# Minibinder replacements against a putative Se/S carrier protein-like domain

The target is a putative Se/S carrier protein-like domain-containing protein from a hydrothermal vent metagenome.

Target sequence: MMSKKFIVVFISTHETMKAERAFKEGGVKVRTTTRPRTIDSNCQLALTFKDDELDKIVAITKKQSLSGAGFFRQGEGGLWERLDIP

Starting binder: SNIPTWDEFDAMLADLQAMLARLRRMVKRVRSPRLRRNFKNQIAAAKIRAQRLAEWIEDNIGSDDLEDMADYAEEFYELGDDMRYLARELRANA

This is the structural model for those sequences.
Amino acid sequence: MMSKKFIVVFISTHETMKAERAFKEGGVKVRTTTRPRTIDSNCQLALTFKDDELDKIVAITKKQSLSGAGFFRQGEGGLWERLDIP
Amino acid sequence: SNIPTWDEFDAMLADLQAMLARLRRMVKRVRSPRLRRNFKNQIAAAKIRAQRLAEWIEDNIGSDDLEDMADYAEEFYELGDDMRYLARELRANA
């Protein structure tokens, strides 16, 4: 079974590390990876996760007021589809 | 079928750390201050990724969670590819 891969990108490395800590404290599985070149951001890092973690990650991001979060789902051909997360 | 053993994860980590040390030496040869700063930022990001992989090994060694191990194997492979790409870019701008 192929799991869909998601990433979240933040405004800075500092914000990414703050988010990673919050997700880990919330029991959410995330992995630190490189931001895809097709996604515009000054931060070189992204956090990747599977689809069953998405709702928790969105909730924690909002609760902790983490800045500049952009959420993406892996598409075909190495493309990333931005998700509309209110 | 191709999930690394824990010994193989350790060997992959050692290889990534050696590549990181080499990248740090190569960046000193880049003469453009702007390019050198950009490369240093990429190396710093790679260092953070390698640190997280090391922590994952420490926290999970001996586990039989094959799905998690397969997921992390992919992260090891991707970081290796990124470091090899970065080495090629550093050589071109030395």

All structures and binding effects here are computed, so however plausible they seem, they remain unmeasured predictions.

## A45E/D68E/D71A/Y85F

This mutant is a poorer predicted binder than the starting design, which stays the reference (the best design so far). It cannot be placed reliably on the target, so only the old contacts offer clues. A45E puts a charge where the binder's second helix meets hydrophobic target L45. In the third helix, D71A removes the acid that pairs with target R31 and K50. Either could be costly.

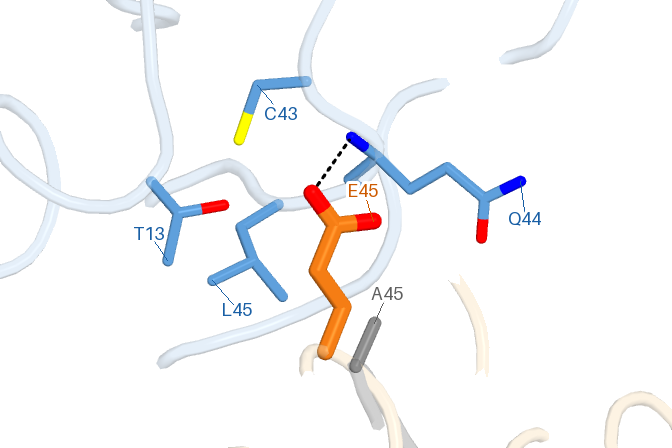
A45E near target Q44 and L45, with the old side chain gray, the new one orange and target residues blue. These views use one predicted model apiece and draw its polar contacts as dashes; the text follows the consensus of the predictions, so the two can differ.

## A45N/R49N/E67W

The calculation strongly disfavors this combination, and its docking is uncertain. In the reference, binder R49 lies along target T32, T33, T34 and L45 and hydrogen-bonds to T34, a reach that asparagine probably lacks. Tryptophan cannot keep the salt bridge from binder E67 to target K50.

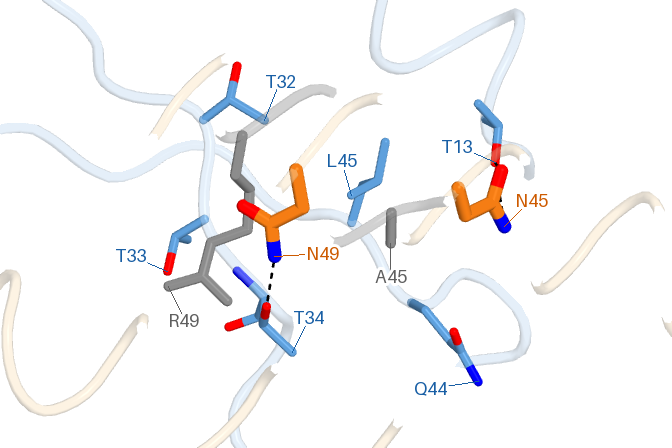
R49N and A45N beside target T32, T33, T34 and L45.

## N41D/I48V/E67W/D71S

These replacements are predicted to make binding much weaker, and no dependable complex emerges. Binder E67 and D71 both pair with target K50, so losing them together plausibly hurts. I48V also shortens a side chain that rests against target M17 and L45.

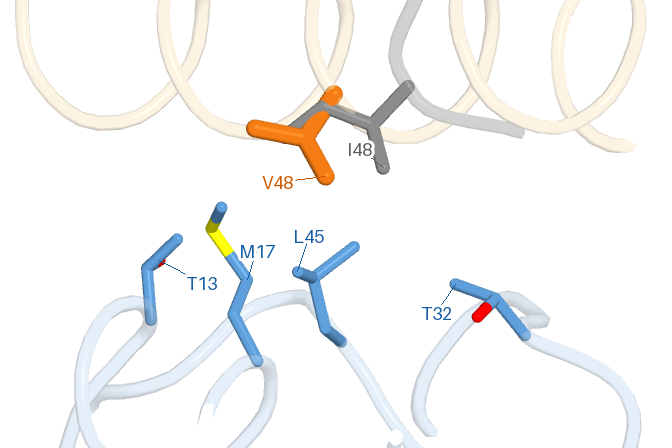
I48V near target M17 and L45.

## R52G/E74P/E75N

A much weaker binder is expected here, with no clear binding position. The replacements remove the salt bridges from binder R52 to target E20 and from binder E75 to target R31. Glycine and proline also tend to destabilize helices, so the fold itself may suffer.

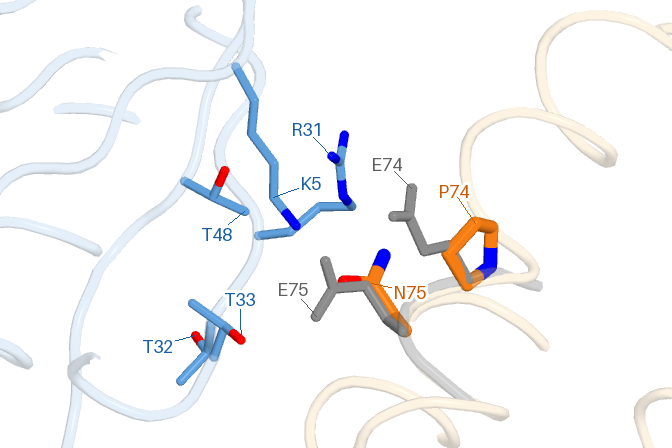
E75N and E74P near target R31 and T33, with the mutant laid onto the reference pose.

## I48S/Y72A/E75L

This mutant is a far poorer predicted binder, and the way it sits on the target is unresolved. Binder Y72 and E75 both lie against target R31, and the replacements take away the ring and the charge. Serine at binder position 48 offers little to hydrophobic target M17 and L45.

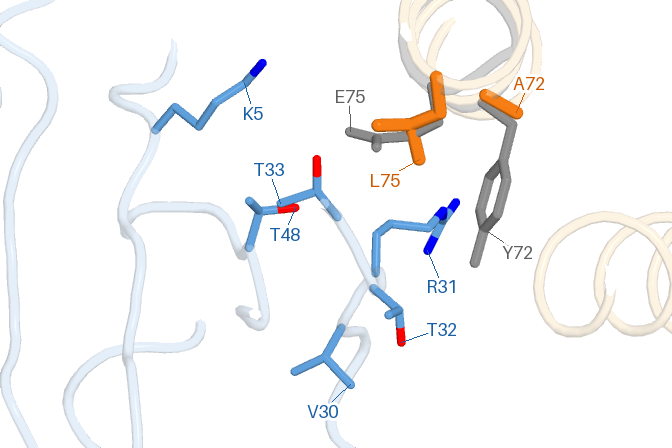
E75L and Y72A around target R31.

## A50I/E75D

The pair is predicted to bind more tightly and becomes the reference. Binder D75 keeps the salt bridge to target R31, although it loses glutamate's close packing there and the hydrogen bond to target T33. Binder position 50 has no consistent target contact before or after. The contacts do not explain the gain, but the shorter acid is evidently tolerated.

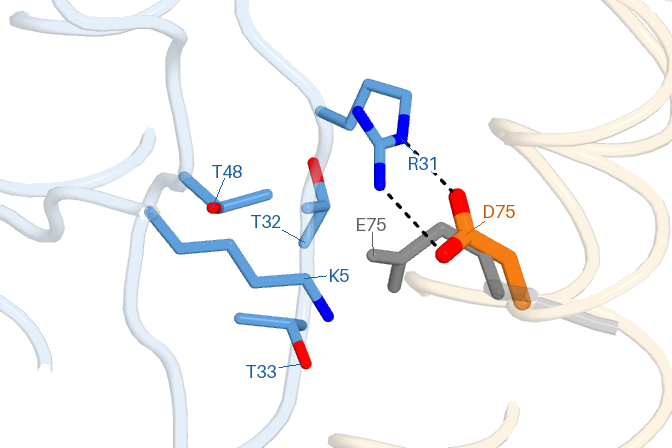
E75D beside target R31 and T33.

## A45I/D68N/E78D

Predicted binding is about unchanged, so the reference stays. Binder I45 touches target Q44 as well as L45, and binder R52 gains target T32. However, binder I48 loses target M17 and binder R49 loses target L45, so the gains and losses may cancel. Binder D68 and E78 only graze the target in this reference, leaving little to lose.

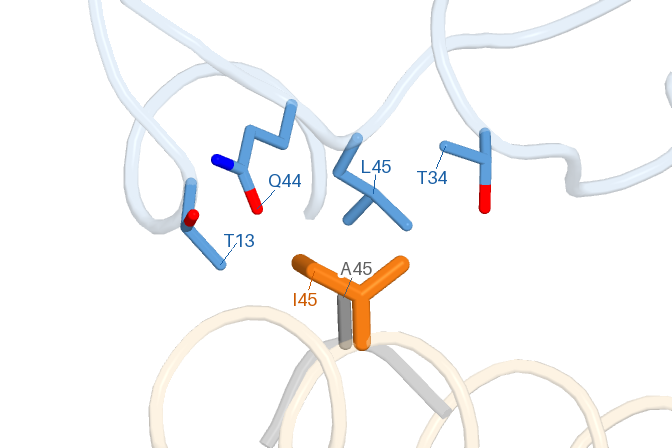
A45I next to target Q44 and L45.

## D7K/R49H/D81E/A94Q

The calculation favors this mutant, and all its replacements carry forward. Binder H49 gives up arginine's contact with target L45 but stays against target T33 and hydrogen-bonds to the backbone of target T32 and T34. Binder R52 gains target T32, and binder D82 forms a salt bridge with target R37. The other replaced positions make no steady target contact, but histidine cannot be credited alone.

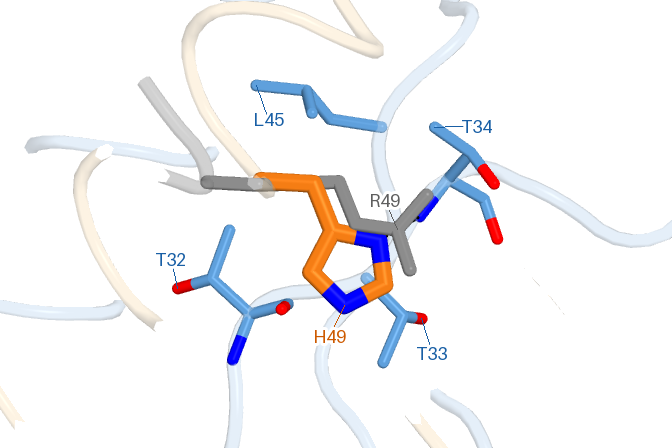
R49H beside target T32, T33 and T34.

## N38K/Q42H/Y72F/E78K

This set is predicted to bind much more weakly. Binder H42 and F72 preserve the contacts with target Q44 and R31, respectively. E78K, however, turns the partner of target K5 into a like charge, a likely liability. The salt bridge from binder D68 to target K29 also disappears.

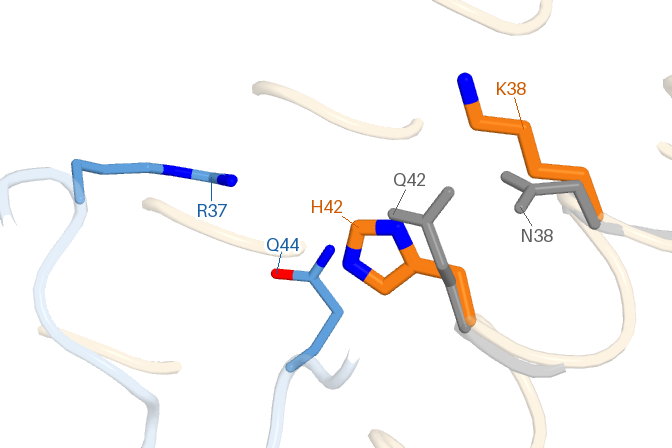
Q42H and N38K near target Q44, with the reference binder laid onto the new pose.

## N41E/D68A/Y72L/Y85F

The result is a far poorer predicted binder. Binder A68 cannot pair with target K29, and binder L72 no longer reaches target R31. Binder F85 still lies against target R37 and binder E41 still just brushes target Q44, so the losses at 68 and 72 are the likelier causes.

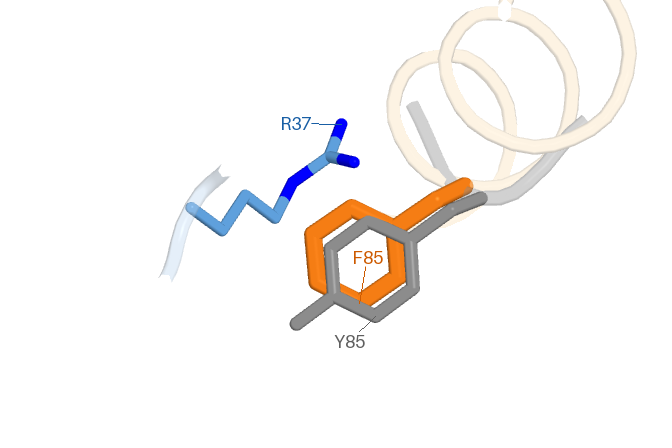
Y85F beside target R37.

## A11E/H49R/M69R

This mutant is expected to be a weaker binder. Restored binder R49 touches target T33, T34 and L45 and hydrogen-bonds to T34, but lacks histidine's bond to the target T32 backbone. Binder Q42 also loses target Q44. The new charges at binder positions 11 and 69 have no steady target partner and might instead disturb the fold.

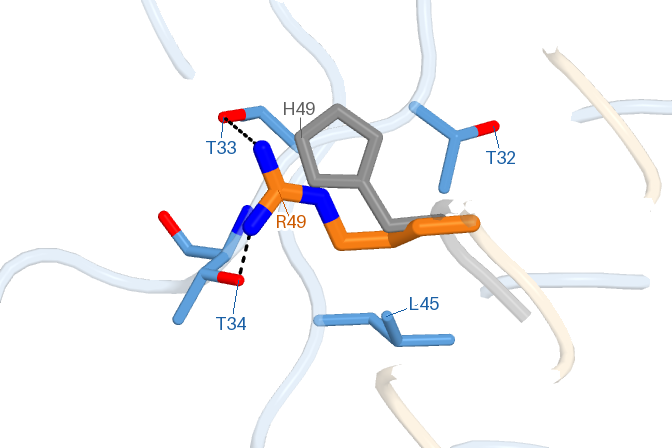
H49R near target T32, T33, T34 and L45.

## N38E/A46M/R52F/D68S

These replacements are heavily disfavored by the calculation. Binder F52 lies against target M17 and T32 and avoids arginine's closeness to positively charged target K24, but forfeits the salt bridge to target E20. Binder S68 loses target K29, and binder M46 only skims target T34. The new hydrophobic contact apparently cannot offset the lost charge pairs and other lost packing.

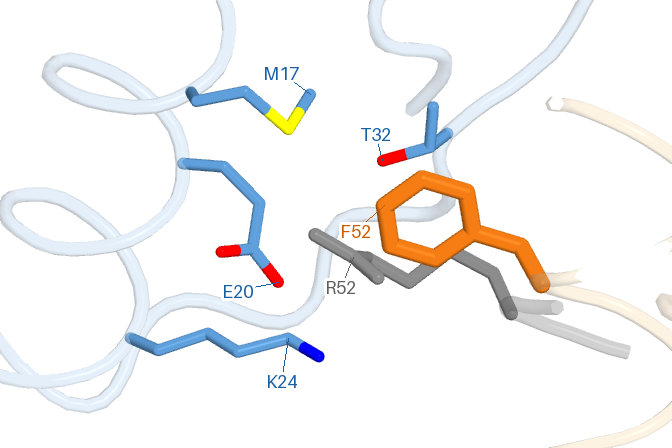
R52F among target M17, E20, K24 and T32.

## A46F/H49R/D68E

Binding is predicted to be weaker with this trio. Binder E68 keeps the salt bridge to target K29, and binder R49 stretches along target T32 to T34 and L45, but binder F46 hardly reaches target T34. Losses elsewhere may contribute: binder Q42 leaves target Q44, and binder D82 no longer bonds to target T34 or R37.

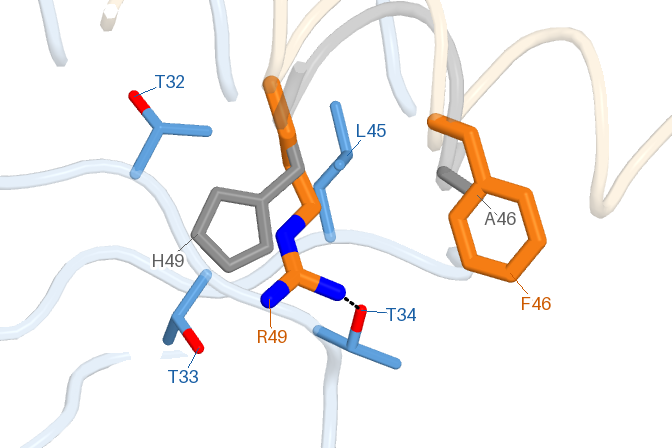
H49R and A46F near target T32, T33, T34 and L45.

## A46F/H49R/L79A

This mutant is a better predicted binder and takes over as the reference. Binder F46 now settles against target T34, while binder R49 hydrogen-bonds to target T33 and T34. The gain comes even though binder I48 loses target M17 and binder D82 loses its bonds to target T34 and R37.

The preceding mutant shares A46F/H49R, so the difference lies in adding L79A, keeping D68, or both. Binder L79 grazes target T34, and trimming it plausibly makes room for the phenylalanine ring.

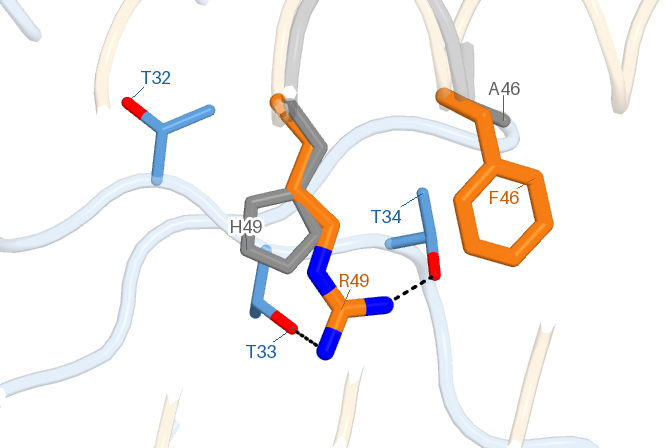
H49R and A46F beside target T32, T33 and T34.

## Q42A/F46P/I48R/R49H

A far weaker binder is expected, and its placement on the target is unreliable. F46P removes the ring against target T34 and probably distorts the second helix, while I48R brings a charge up to target L45. Histidine at binder position 49 is part of an earlier reference, so it is a less likely culprit.

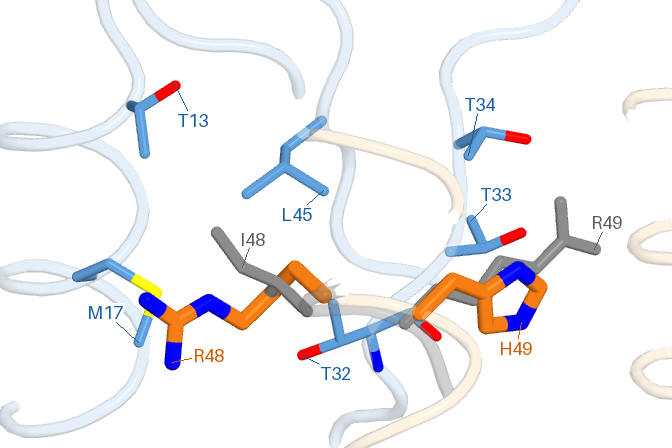
R49H and I48R near target M17, T33, T34 and L45.

## D71E/E89K

The calculation disfavors this pair. Binder E71 keeps the salt bridges to target R31 and K50 and adds target K29, though it no longer nestles against R31. E89K breaks a salt bridge to target R37 and reverses the charge, which may outweigh any benefit at 71.

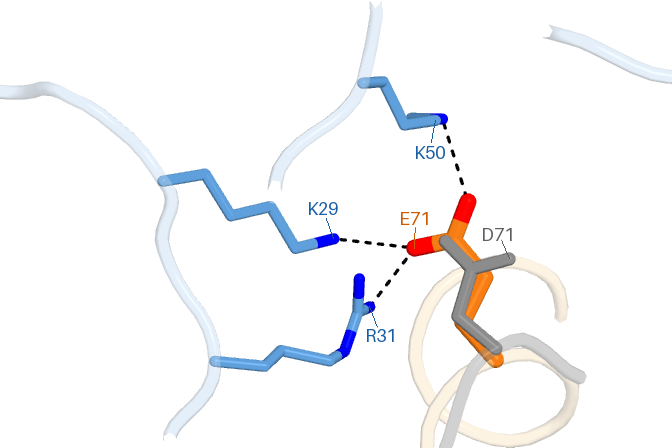
D71E among target K29, R31 and K50.

## E67D/D71Y

This mutant is predicted to bind more weakly. Binder Y71 lies against target K29, R31 and K50 and makes a backbone hydrogen bond with R31, but cannot form salt bridges. The shorter binder D67 loses target K50, and binder D75 loses its bridge to target R31. Aromatic packing seems a poor substitute for acids on this basic patch.

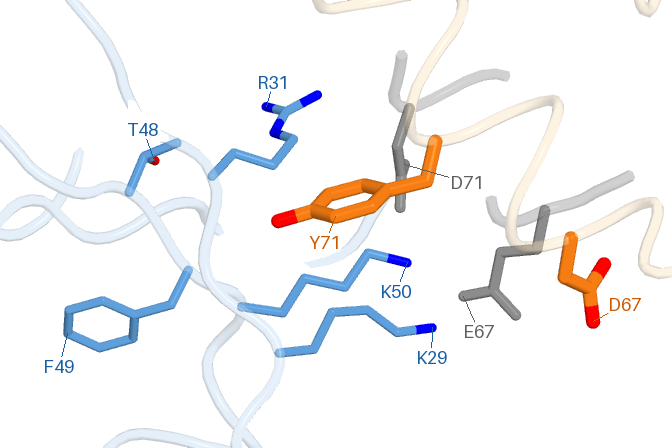
D71Y and E67D near target K29, R31 and K50.

## The final design and what the target wants

The best design overall is the A46F/H49R/L79A mutant, a far better predicted binder than the start, with a confidently modelled interface. Its net replacements are D7K/A46F/A50I/E75D/L79A/D81E/A94Q, since position 49 returns to arginine.

Final binder: SNIPTWKEFDAMLADLQAMLARLRRMVKRVRSPRLRRNFKNQIAAFKIRIQRLAEWIEDNIGSDDLEDMADYAEDFYEAGEDMRYLARELRANQ

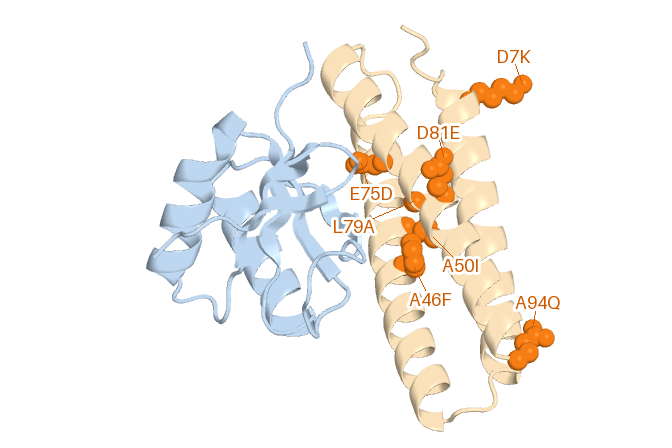
The final complex, with the target pale blue, the binder pale orange and side chains that differ from the start as orange spheres.

The predictions favor an acidic third helix facing the target's basic residues. Binder E67 and D71 pair with target K50, binder D68 with target K29, binder D71 and D75 with target R31, binder E78 with target K5, and binder E89 with target R37. Aromatic binder Y72 and Y85 rest against target R31 and R37, respectively.

On the second helix, they favor hydrophobic binder I48 against target L45, and binder R52 paired with target E20. Binder Q42 and A45 meet target Q44. Position 49 suits a hydrogen-bonding arginine or histidine along target T32 to T34, depending on the other residues. Binder F46 against target T34 is favored in the company of a small residue at 79.

Mutants that strip or reverse the paired charges, put polar residues at 45 or 48, or place proline in a helix are generally disfavored. Every replacement comes with others, so these preferences are inferences from combinations.